# Side-chain changes in a minibinder against a ribosomal-protein-alanine N-acetyltransferase

A tryptophan set in a loop was the most distinctive residue of the site studied on this target, a ribosomal-protein-alanine N-acetyltransferase from unclassified Acidobacteriota. The site also took in a short helix and several strands bearing both hydrophobic and acidic side chains. The binder had 63 residues.

Target sequence: MTAPPEVAIRAGGSEDLAALVRLEGLAFTPPWNSAQLASYLALPTSRTWLLSGGTPSRTLAYALFQVVAGEAELLRVGCDPGHRRRGLGRRLLAEALETLAAAGAERCFLDVAAGNHAALALYRSLGFRETGRRPGYYPSGETALLFTRESRTAR

Starting binder sequence: MKTVKETFIDLFRLLKRRAREEGLTEEERRAKRELIMELLEGQLRLGRISEEDFEEVVEEAKK

Predicted starting complex, target first:
């Protein structure tokens, strides 16, 4: 007897705006607002992934990318704080990155605050490596670290 | 393949076209424009567009 899968991962779109607004408000301070999320979802360069689970099924995590000039950028990743410690963000990103690479986006970029150690650990676990720095980039004066992940098919 | 510069020029042009076709309010147009600008600034931060090309996109967006 097999148990049903605990989570499902899929591409998202404009129909997912309400779920994204809810999760963004839970995951970030300050969150992107509804207008920003709707605007993002409407762009042809946007690529969204959602992870759902539970009974009844609910969206528990999301990732927002863009693909420009054949390369990806991870813009945001958020997870329902009540479902942390399950590795949901890592699972979502691993699948999204594999799908993007299979579609031809051989590199993925992001920037992250140097003091955000949890995010740094997550990204390094997914094969991202530091490829640059922007000292004093954030209004706080904190350094932004530039991370790049290359797909296995890229050289 | 489109460059970063060409892609963002096209995104701003798409915004202008959709704003007219959908009758967007000035507030809706501003929010969409600000998002596209934020995304473009990210490309500059990543070193994927030169300052010169970035400025050209910004000038095109003003039209």
């Amino acid at each position: 007897m097999t148990a049903p899968p605990e989570v499902a991962i899929r591409a998202g779109g404009s129909e997912d705006l309400a779920a994204l607004v809810r999760l963004e408000g839970l995951a970030f301070t300050p969150p992107w607002n509804s207008a920003q999320l709707a605007s993002y979802l409407a762009l042809p360069t946007s690529r969204t992934w959602l992870l759902s689970g539970g009974t009844p099924s609910r969206t528990l995590a999301y990732a927002l990318f863009q693909v420009v000039a054949g390369e990806a950028e991870l813009l945001r990743v958020g997870c329902d704080p009540g479902h942390r410690r399950r590795g949901l963000g890592r699972r979502l990103l691993a699948e999204a990155l594999e799908t993007l690479a299979a579609a031809g986006a051989e590199r993925c970029f992001l920037d992250v605050a140097a003091g955000n150690h949890a995010a740094l650990a997550l990204y390094r676990s997914l094969g991202f490596r530091e490829t640059g720095r922007r000292p004093g980039y954030y209004p706080s004066g904190e350094t932004a670290l530039l991370f790049t992940r290359e797909s296995r098919t890229a050289r | 393949m489109k460059t970063v510069k060409e892609t963002f020029i096209d995104l701003f042009r798409l915004l202008k076209r959709r704003a007219r076709e959908e009758g967007l309010t000035e507030e809706e147009r501003r929010a969409k424009r600000e998002l596209i600008m934020e995304l473009l600034e990210g490309q500059l931060r990543l070193g994927r567009i030169s300052e010169e090309d970035f400025e050209e996109v910004v000038e095109e967006a003003k039209k």

All structures were computed, and every verdict on binding was a prediction from the modelled interface rather than a measurement.

The binder's first helix lay against target P44, T45 and V68. Its second helix ran from target W32, S39 and Y40 across Q66 and L75 to E73, F109 and D111, and the following loop reached target E71. Each variant was made from, and compared with, the best design so far, called the working design.

## R48M

Binder R48 formed a salt bridge with target E71, hydrogen-bonded to the V68 backbone and packed against F109. Taken alone, R48M was predicted to bind far less tightly than the working design. Methionine retained only the F109 contact, which suggested that the polar head of the arginine supplied something that hydrophobic packing could not.

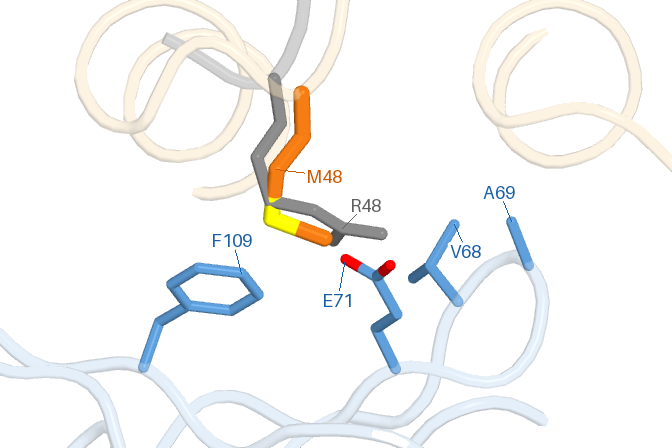
R48M beside target V68, E71 and F109, with the old side chain gray, the new one orange and target residues blue. Dashes in these pictures mark polar contacts in a single prediction; the text goes by what most predictions agree on, which may be fewer bonds.

## L11M+R18F+R48E

Binder L11 rested on target P44 and T45, R18 hydrogen-bonded to the target's A42 backbone, and R48 paired with target E71. With all three replaced, the working design was expected to remain much the better binder. The variant could not be placed reliably on the target. Repulsion between the new glutamate and E71 was plausible, although the other changes may have contributed.

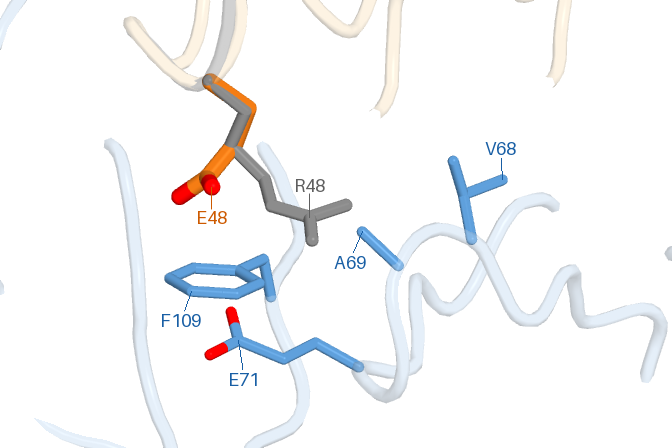
R48E near target V68, E71 and F109, overlaid on the earlier design's pose.

## K2F+L11I+E38R

Binder K2 only grazed target A69, and E38 grazed target W32 and Q36, whereas L11 sat against target P44 and T45. All told, the variant was predicted to bind much more weakly. F2 and R38 stayed peripheral, while I11 merely brushed target L43 and T45. The lost packing was the likeliest cause, though it was not tested separately.

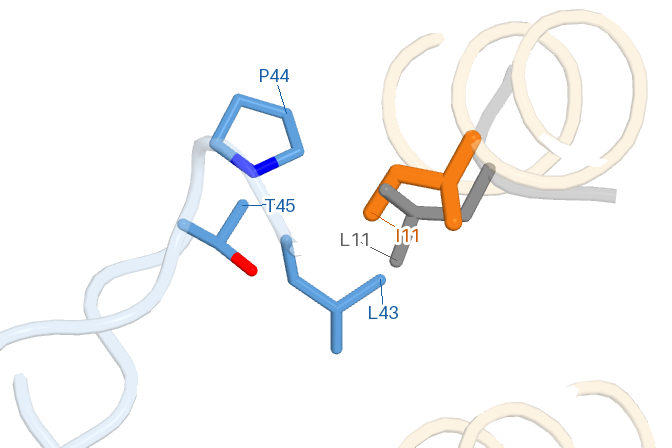
L11I with target L43, P44 and T45.

## Q43E+L46A+R48I

Binder Q43 hydrogen-bonded to target E73, L46 lay against target E73 and F109, and R48 bridged to target E71. The model indicated that these changes greatly weakened the interface, and it gave no dependable pose. An acid beside E73, a truncated leucine and the loss of the arginine could each have been responsible.

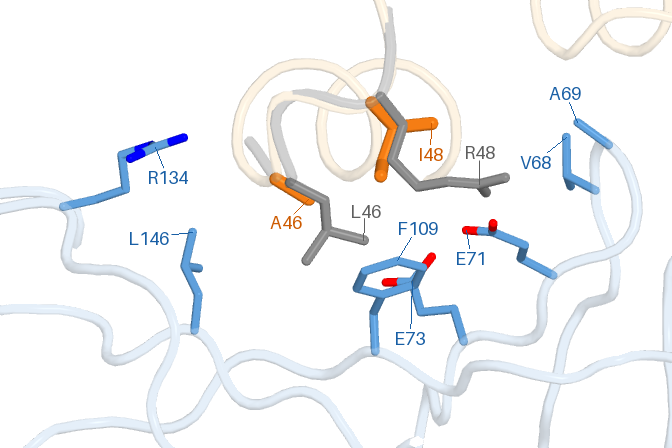
R48I and L46A near target E71, E73 and F109, overlaid on the earlier design's pose.

## L39P+L46R+G47S

Binder L39 packed against target Q66 and L75, L46 met target E73 and F109, and G47 lightly touched target R134. In predicted binding, the variant was severely impaired, and its placement was uncertain. Proline may have distorted the middle of the second helix, or arginine may have suited F109 poorly, but the effects could not be separated.

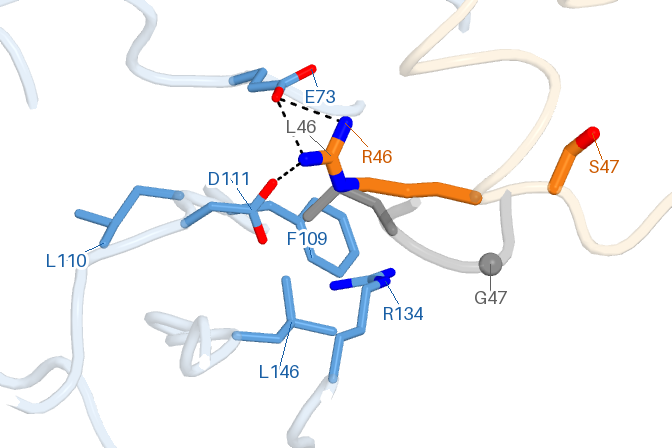
L46R and G47S with target E73, F109, D111 and R134.

## L39Y

This change affected only the binder leucine lying on target Q66 and L75. On its own, L39Y was predicted to bind far less tightly than the working design. No trustworthy pose emerged. The larger, hydroxyl-bearing ring probably did not fit the space that leucine had occupied.

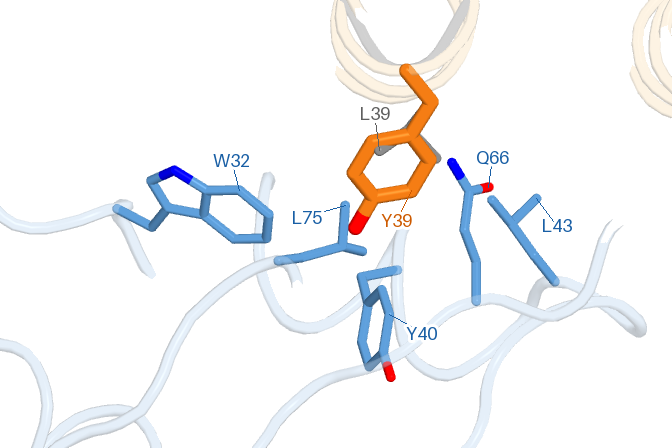
L39Y near target Y40, Q66 and L75, overlaid on the earlier design's pose.

## I36W

Binder I36 packed against target L43. Against I36W, the working design was expected to stay the better binder. Tryptophan kept that contact and hydrogen-bonded to the target's S39 backbone, while binder L11 also reached L43. These added contacts did not explain the decline.

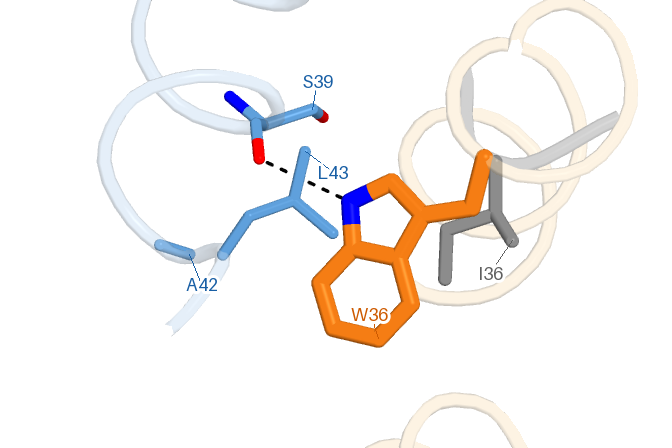
I36W with target S39, A42 and L43.

## A31D+K32F+R45H

Binder A31 skimmed target A35 and S39, and K32 skimmed S39. Binder R45 formed a salt bridge with target D111, packed and hydrogen-bonded with Y137, and bonded through its backbone to R134. Overall, predicted binding was about the same, and the changes were not retained.

H45 lost the salt bridge but still met target Y137 and R134, and D31 remained marginal. F32 settled against target S39, A42 and L43, and binder L46 reached target L146. The new packing may have offset a loss at position 45.

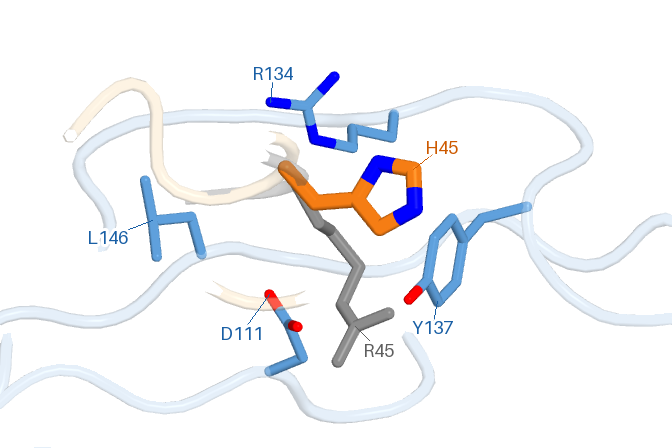
R45H with target D111, R134, Y137 and L146.

## M1F

The binder's first residue, M1, lay on target A69 and G70. According to the model, M1F weakened the interface greatly. Phenylalanine touched the same residues, so the contacts left the result unexplained.

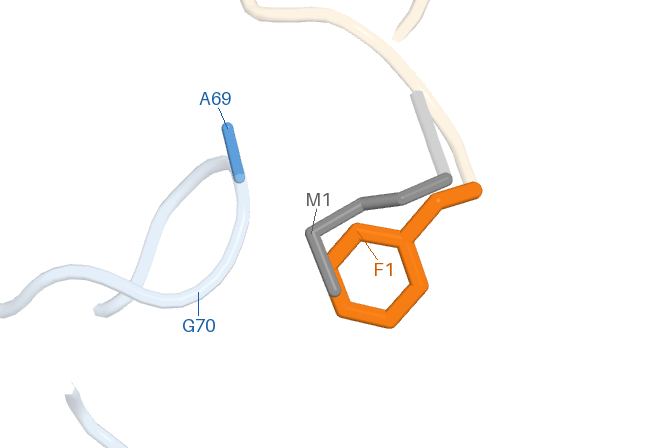
M1F with target A69 and G70.

## R45W

Binder R45, the partner of target D111 and Y137, was here replaced alone. Predicted binding was impaired. Tryptophan left both partners to lie against target R133 and R134. Binder L46 gained target L146, but binder L35 lost target W32. The indole's new packing apparently did not make up for the interactions it had given up.

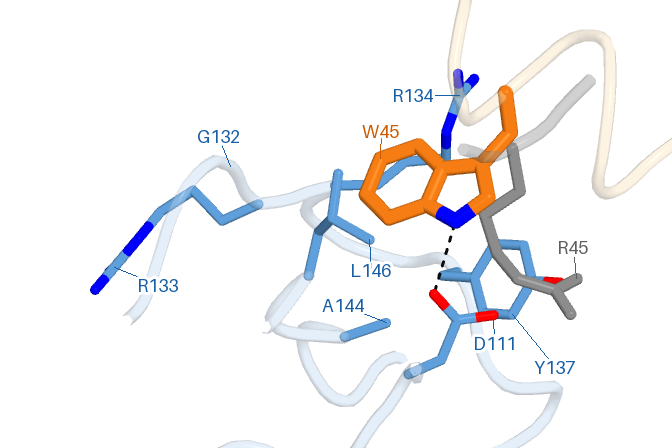
R45W with target D111, R133, R134 and Y137.

## R45Y

Tyrosine next replaced the same binder arginine beside target D111 and Y137. By itself, R45Y was predicted to bind far less tightly than the working design. Y45 packed only against target R134, and binder L46 exchanged target E73 for L146. Losing both D111 and Y137 again seemed costly, although the contacts did not clearly show why tyrosine fared worse than tryptophan.

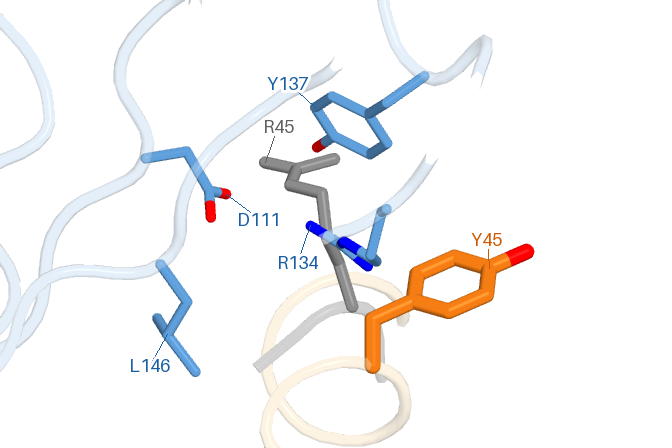
R45Y with target D111, R134 and Y137.

## Q43P

Binder Q43, late in the second helix, hydrogen-bonded to target E73. Q43P was predicted to outperform the working design and was carried forward in its place.

Proline gave up that bond and made only glancing contact with target Q66 and E73. Elsewhere, binder K32 gained a hydrogen bond to target S39, and the backbone of binder L39 gained one to target Q66. Binder R45 now packed against target L146 and formed a salt bridge with E73 as well as D111. The benefit thus appeared indirect, perhaps a small adjustment of the helix that seated its neighbours better.

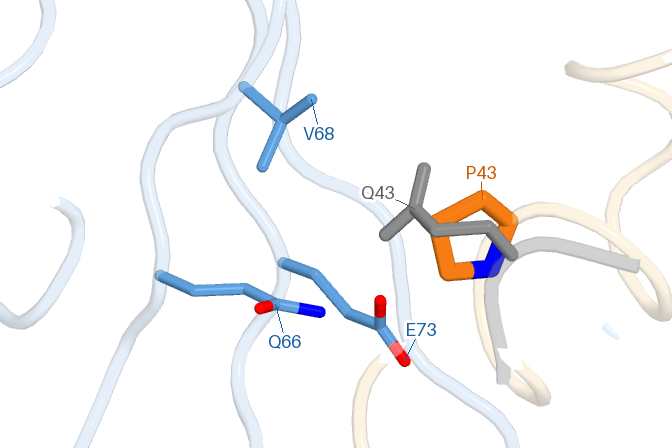
Q43P with target Q66, V68 and E73.

## L11H

Binder L11 still rested on target P44 and T45. On balance, L11H was predicted to bind no differently, and it was not adopted. Histidine kept both contacts, added target L43 and hydrogen-bonded to T45, while binder E38 bonded to target W32. However, binder L14 left target P44, and binder R18 and K32 lost their hydrogen bonds. Gains and losses seemingly cancelled.

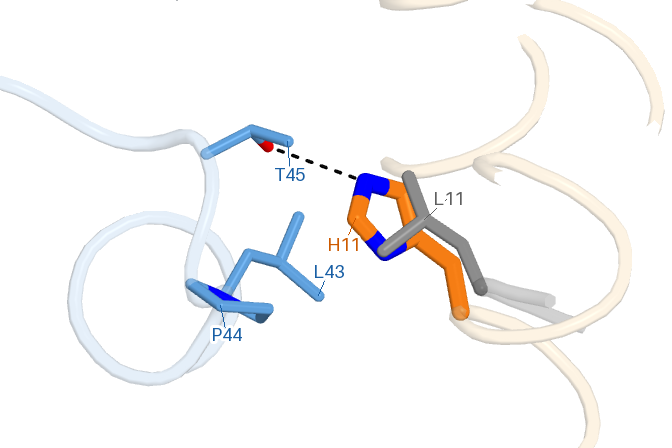
L11H with target L43, P44 and T45.

## R18K+R45M+R48F

Three binder arginines were replaced: R18, bonded to the target's A42 backbone; R45, paired with target E73 and D111; and R48, paired with target E71. The modelled interface was weakened. K18 made no lasting contact, M45 kept its packing without the salt bridges, and F48 touched only target F109. The missing polar interactions probably mattered, though no single change could be blamed.

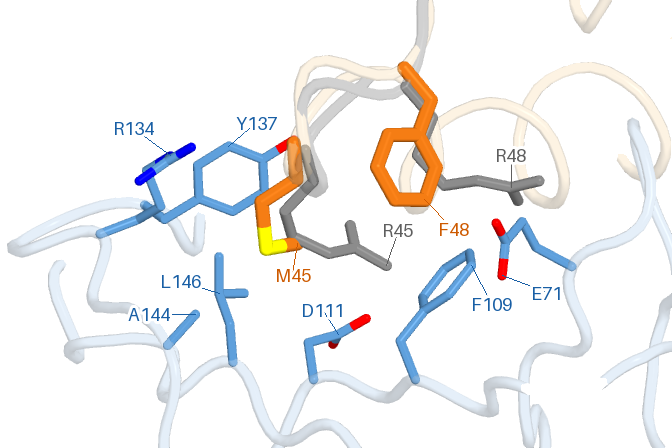
R45M and R48F with target E71, F109, D111 and Y137.

## K2E+L14S+R45A

Binder K2 grazed target A69, L14 lay on target P44, and R45 engaged target E73, D111 and Y137. Binding was predicted to be severely impaired. E2 remained marginal, S14 lost steady contact and A45 scarcely reached target R134. The pose shifted, and binder R18, L46 and R48 lost their contacts with target A42, E73 and F109, respectively. Shortening side chains on both helices probably loosened the whole arrangement.

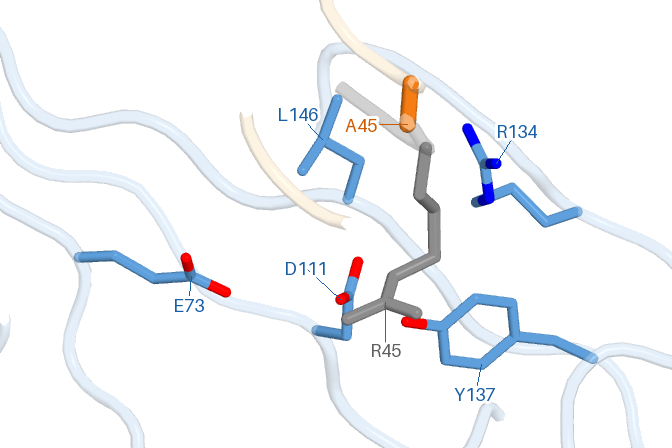
R45A with target E73, D111, R134 and Y137.

## R45K

This change preserved the charge of binder R45, which bridged target E73 and D111 and bonded to Y137. Taken alone, R45K was predicted to bind about as tightly as the working design, and arginine was kept. Lysine held the D111 salt bridge and the Y137 hydrogen bond, although neither it nor binder L46 retained target E73. Reaching D111 and Y137 appeared to be sufficient.

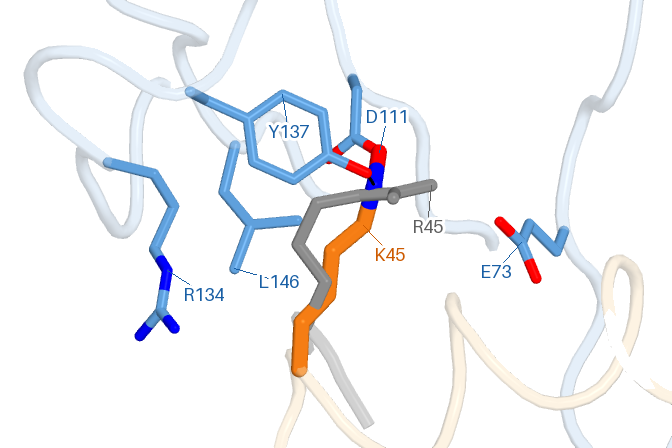
R45K with target E73, D111 and Y137.

## A31Q+E41V+L46F

Binder A31 had no steady target contact, E41 brushed target Y137, and L46 packed against target E73, F109 and L146. The variant was expected to outperform the working design, and all three changes were carried forward.

F46 kept the leucine's partners and extended to target L110. Q31 only grazed target A35, and V41 made no persistent contact. Fuller packing by the aromatic ring was the most natural explanation, but L46F was never tested alone.

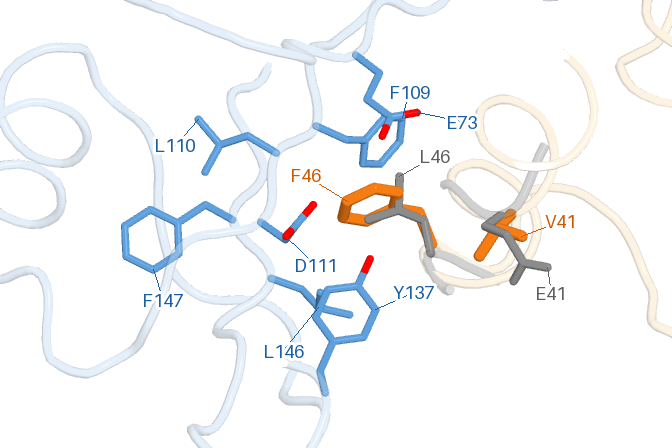
L46F and E41V with target E73, F109, L110, Y137 and L146.

## L39I

Binder L39 packed against target Q66 and L75 and bonded to Q66 through its backbone. All told, L39I was predicted to bind much more weakly. Isoleucine preserved these contacts, while binder L35 gained target W32 and binder M1 lost target G70. Such small differences did not explain so large a decline, although branching next to the backbone may have suited this helical position poorly.

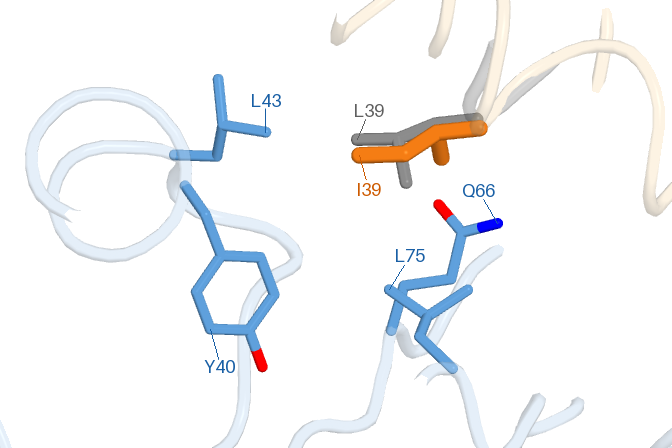
L39I with target Y40, Q66 and L75.

## The resulting design

The best design carried A31Q+E41V+Q43P+L46F. Its interface was modelled with confidence, and it was predicted to bind better than the starting binder.

Final binder sequence: MKTVKETFIDLFRLLKRRAREEGLTEEERRQKRELIMELLVGPLRFGRISEEDFEEVVEEAKK

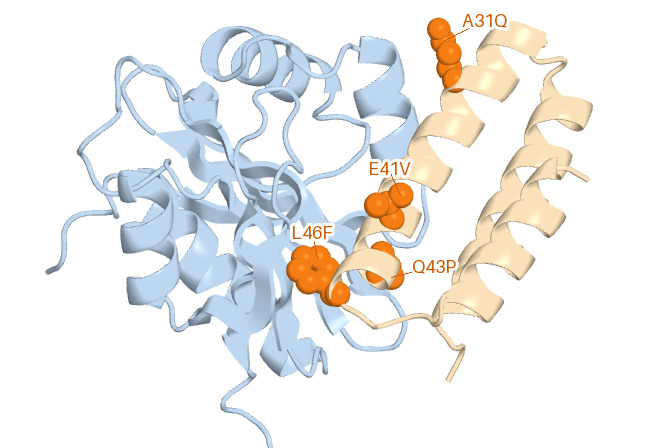
The final complex, with the target pale blue, the binder pale orange and side chains that differ from the start as orange spheres.

## What the predictions favored

The predictions favored positive side chains facing the target's acidic residues. Binder position 48 did best with arginine, which reached target E71 and the V68 backbone, and every variant lacking it fared worse. Position 45 accepted arginine or lysine against target D111 and Y137. Histidine was tolerated there only in combination with other changes, and tryptophan and tyrosine were disfavored.

Hydrophobic positions seemed to depend on shape. Binder position 39 favored leucine against target Q66 and L75, with even isoleucine faring badly. Position 46 suited leucine or phenylalanine against target F109, the latter appearing in the best design. Position 11 accepted leucine or histidine over target P44 and T45, while position 43 favored proline over glutamine despite the loss of a hydrogen bond.

On these predictions, a binder should avoid giving up R48, altering L39, or introducing phenylalanine at position 1 or tryptophan at position 36. Added bulk and extra contacts did not by themselves bring stronger predicted binding.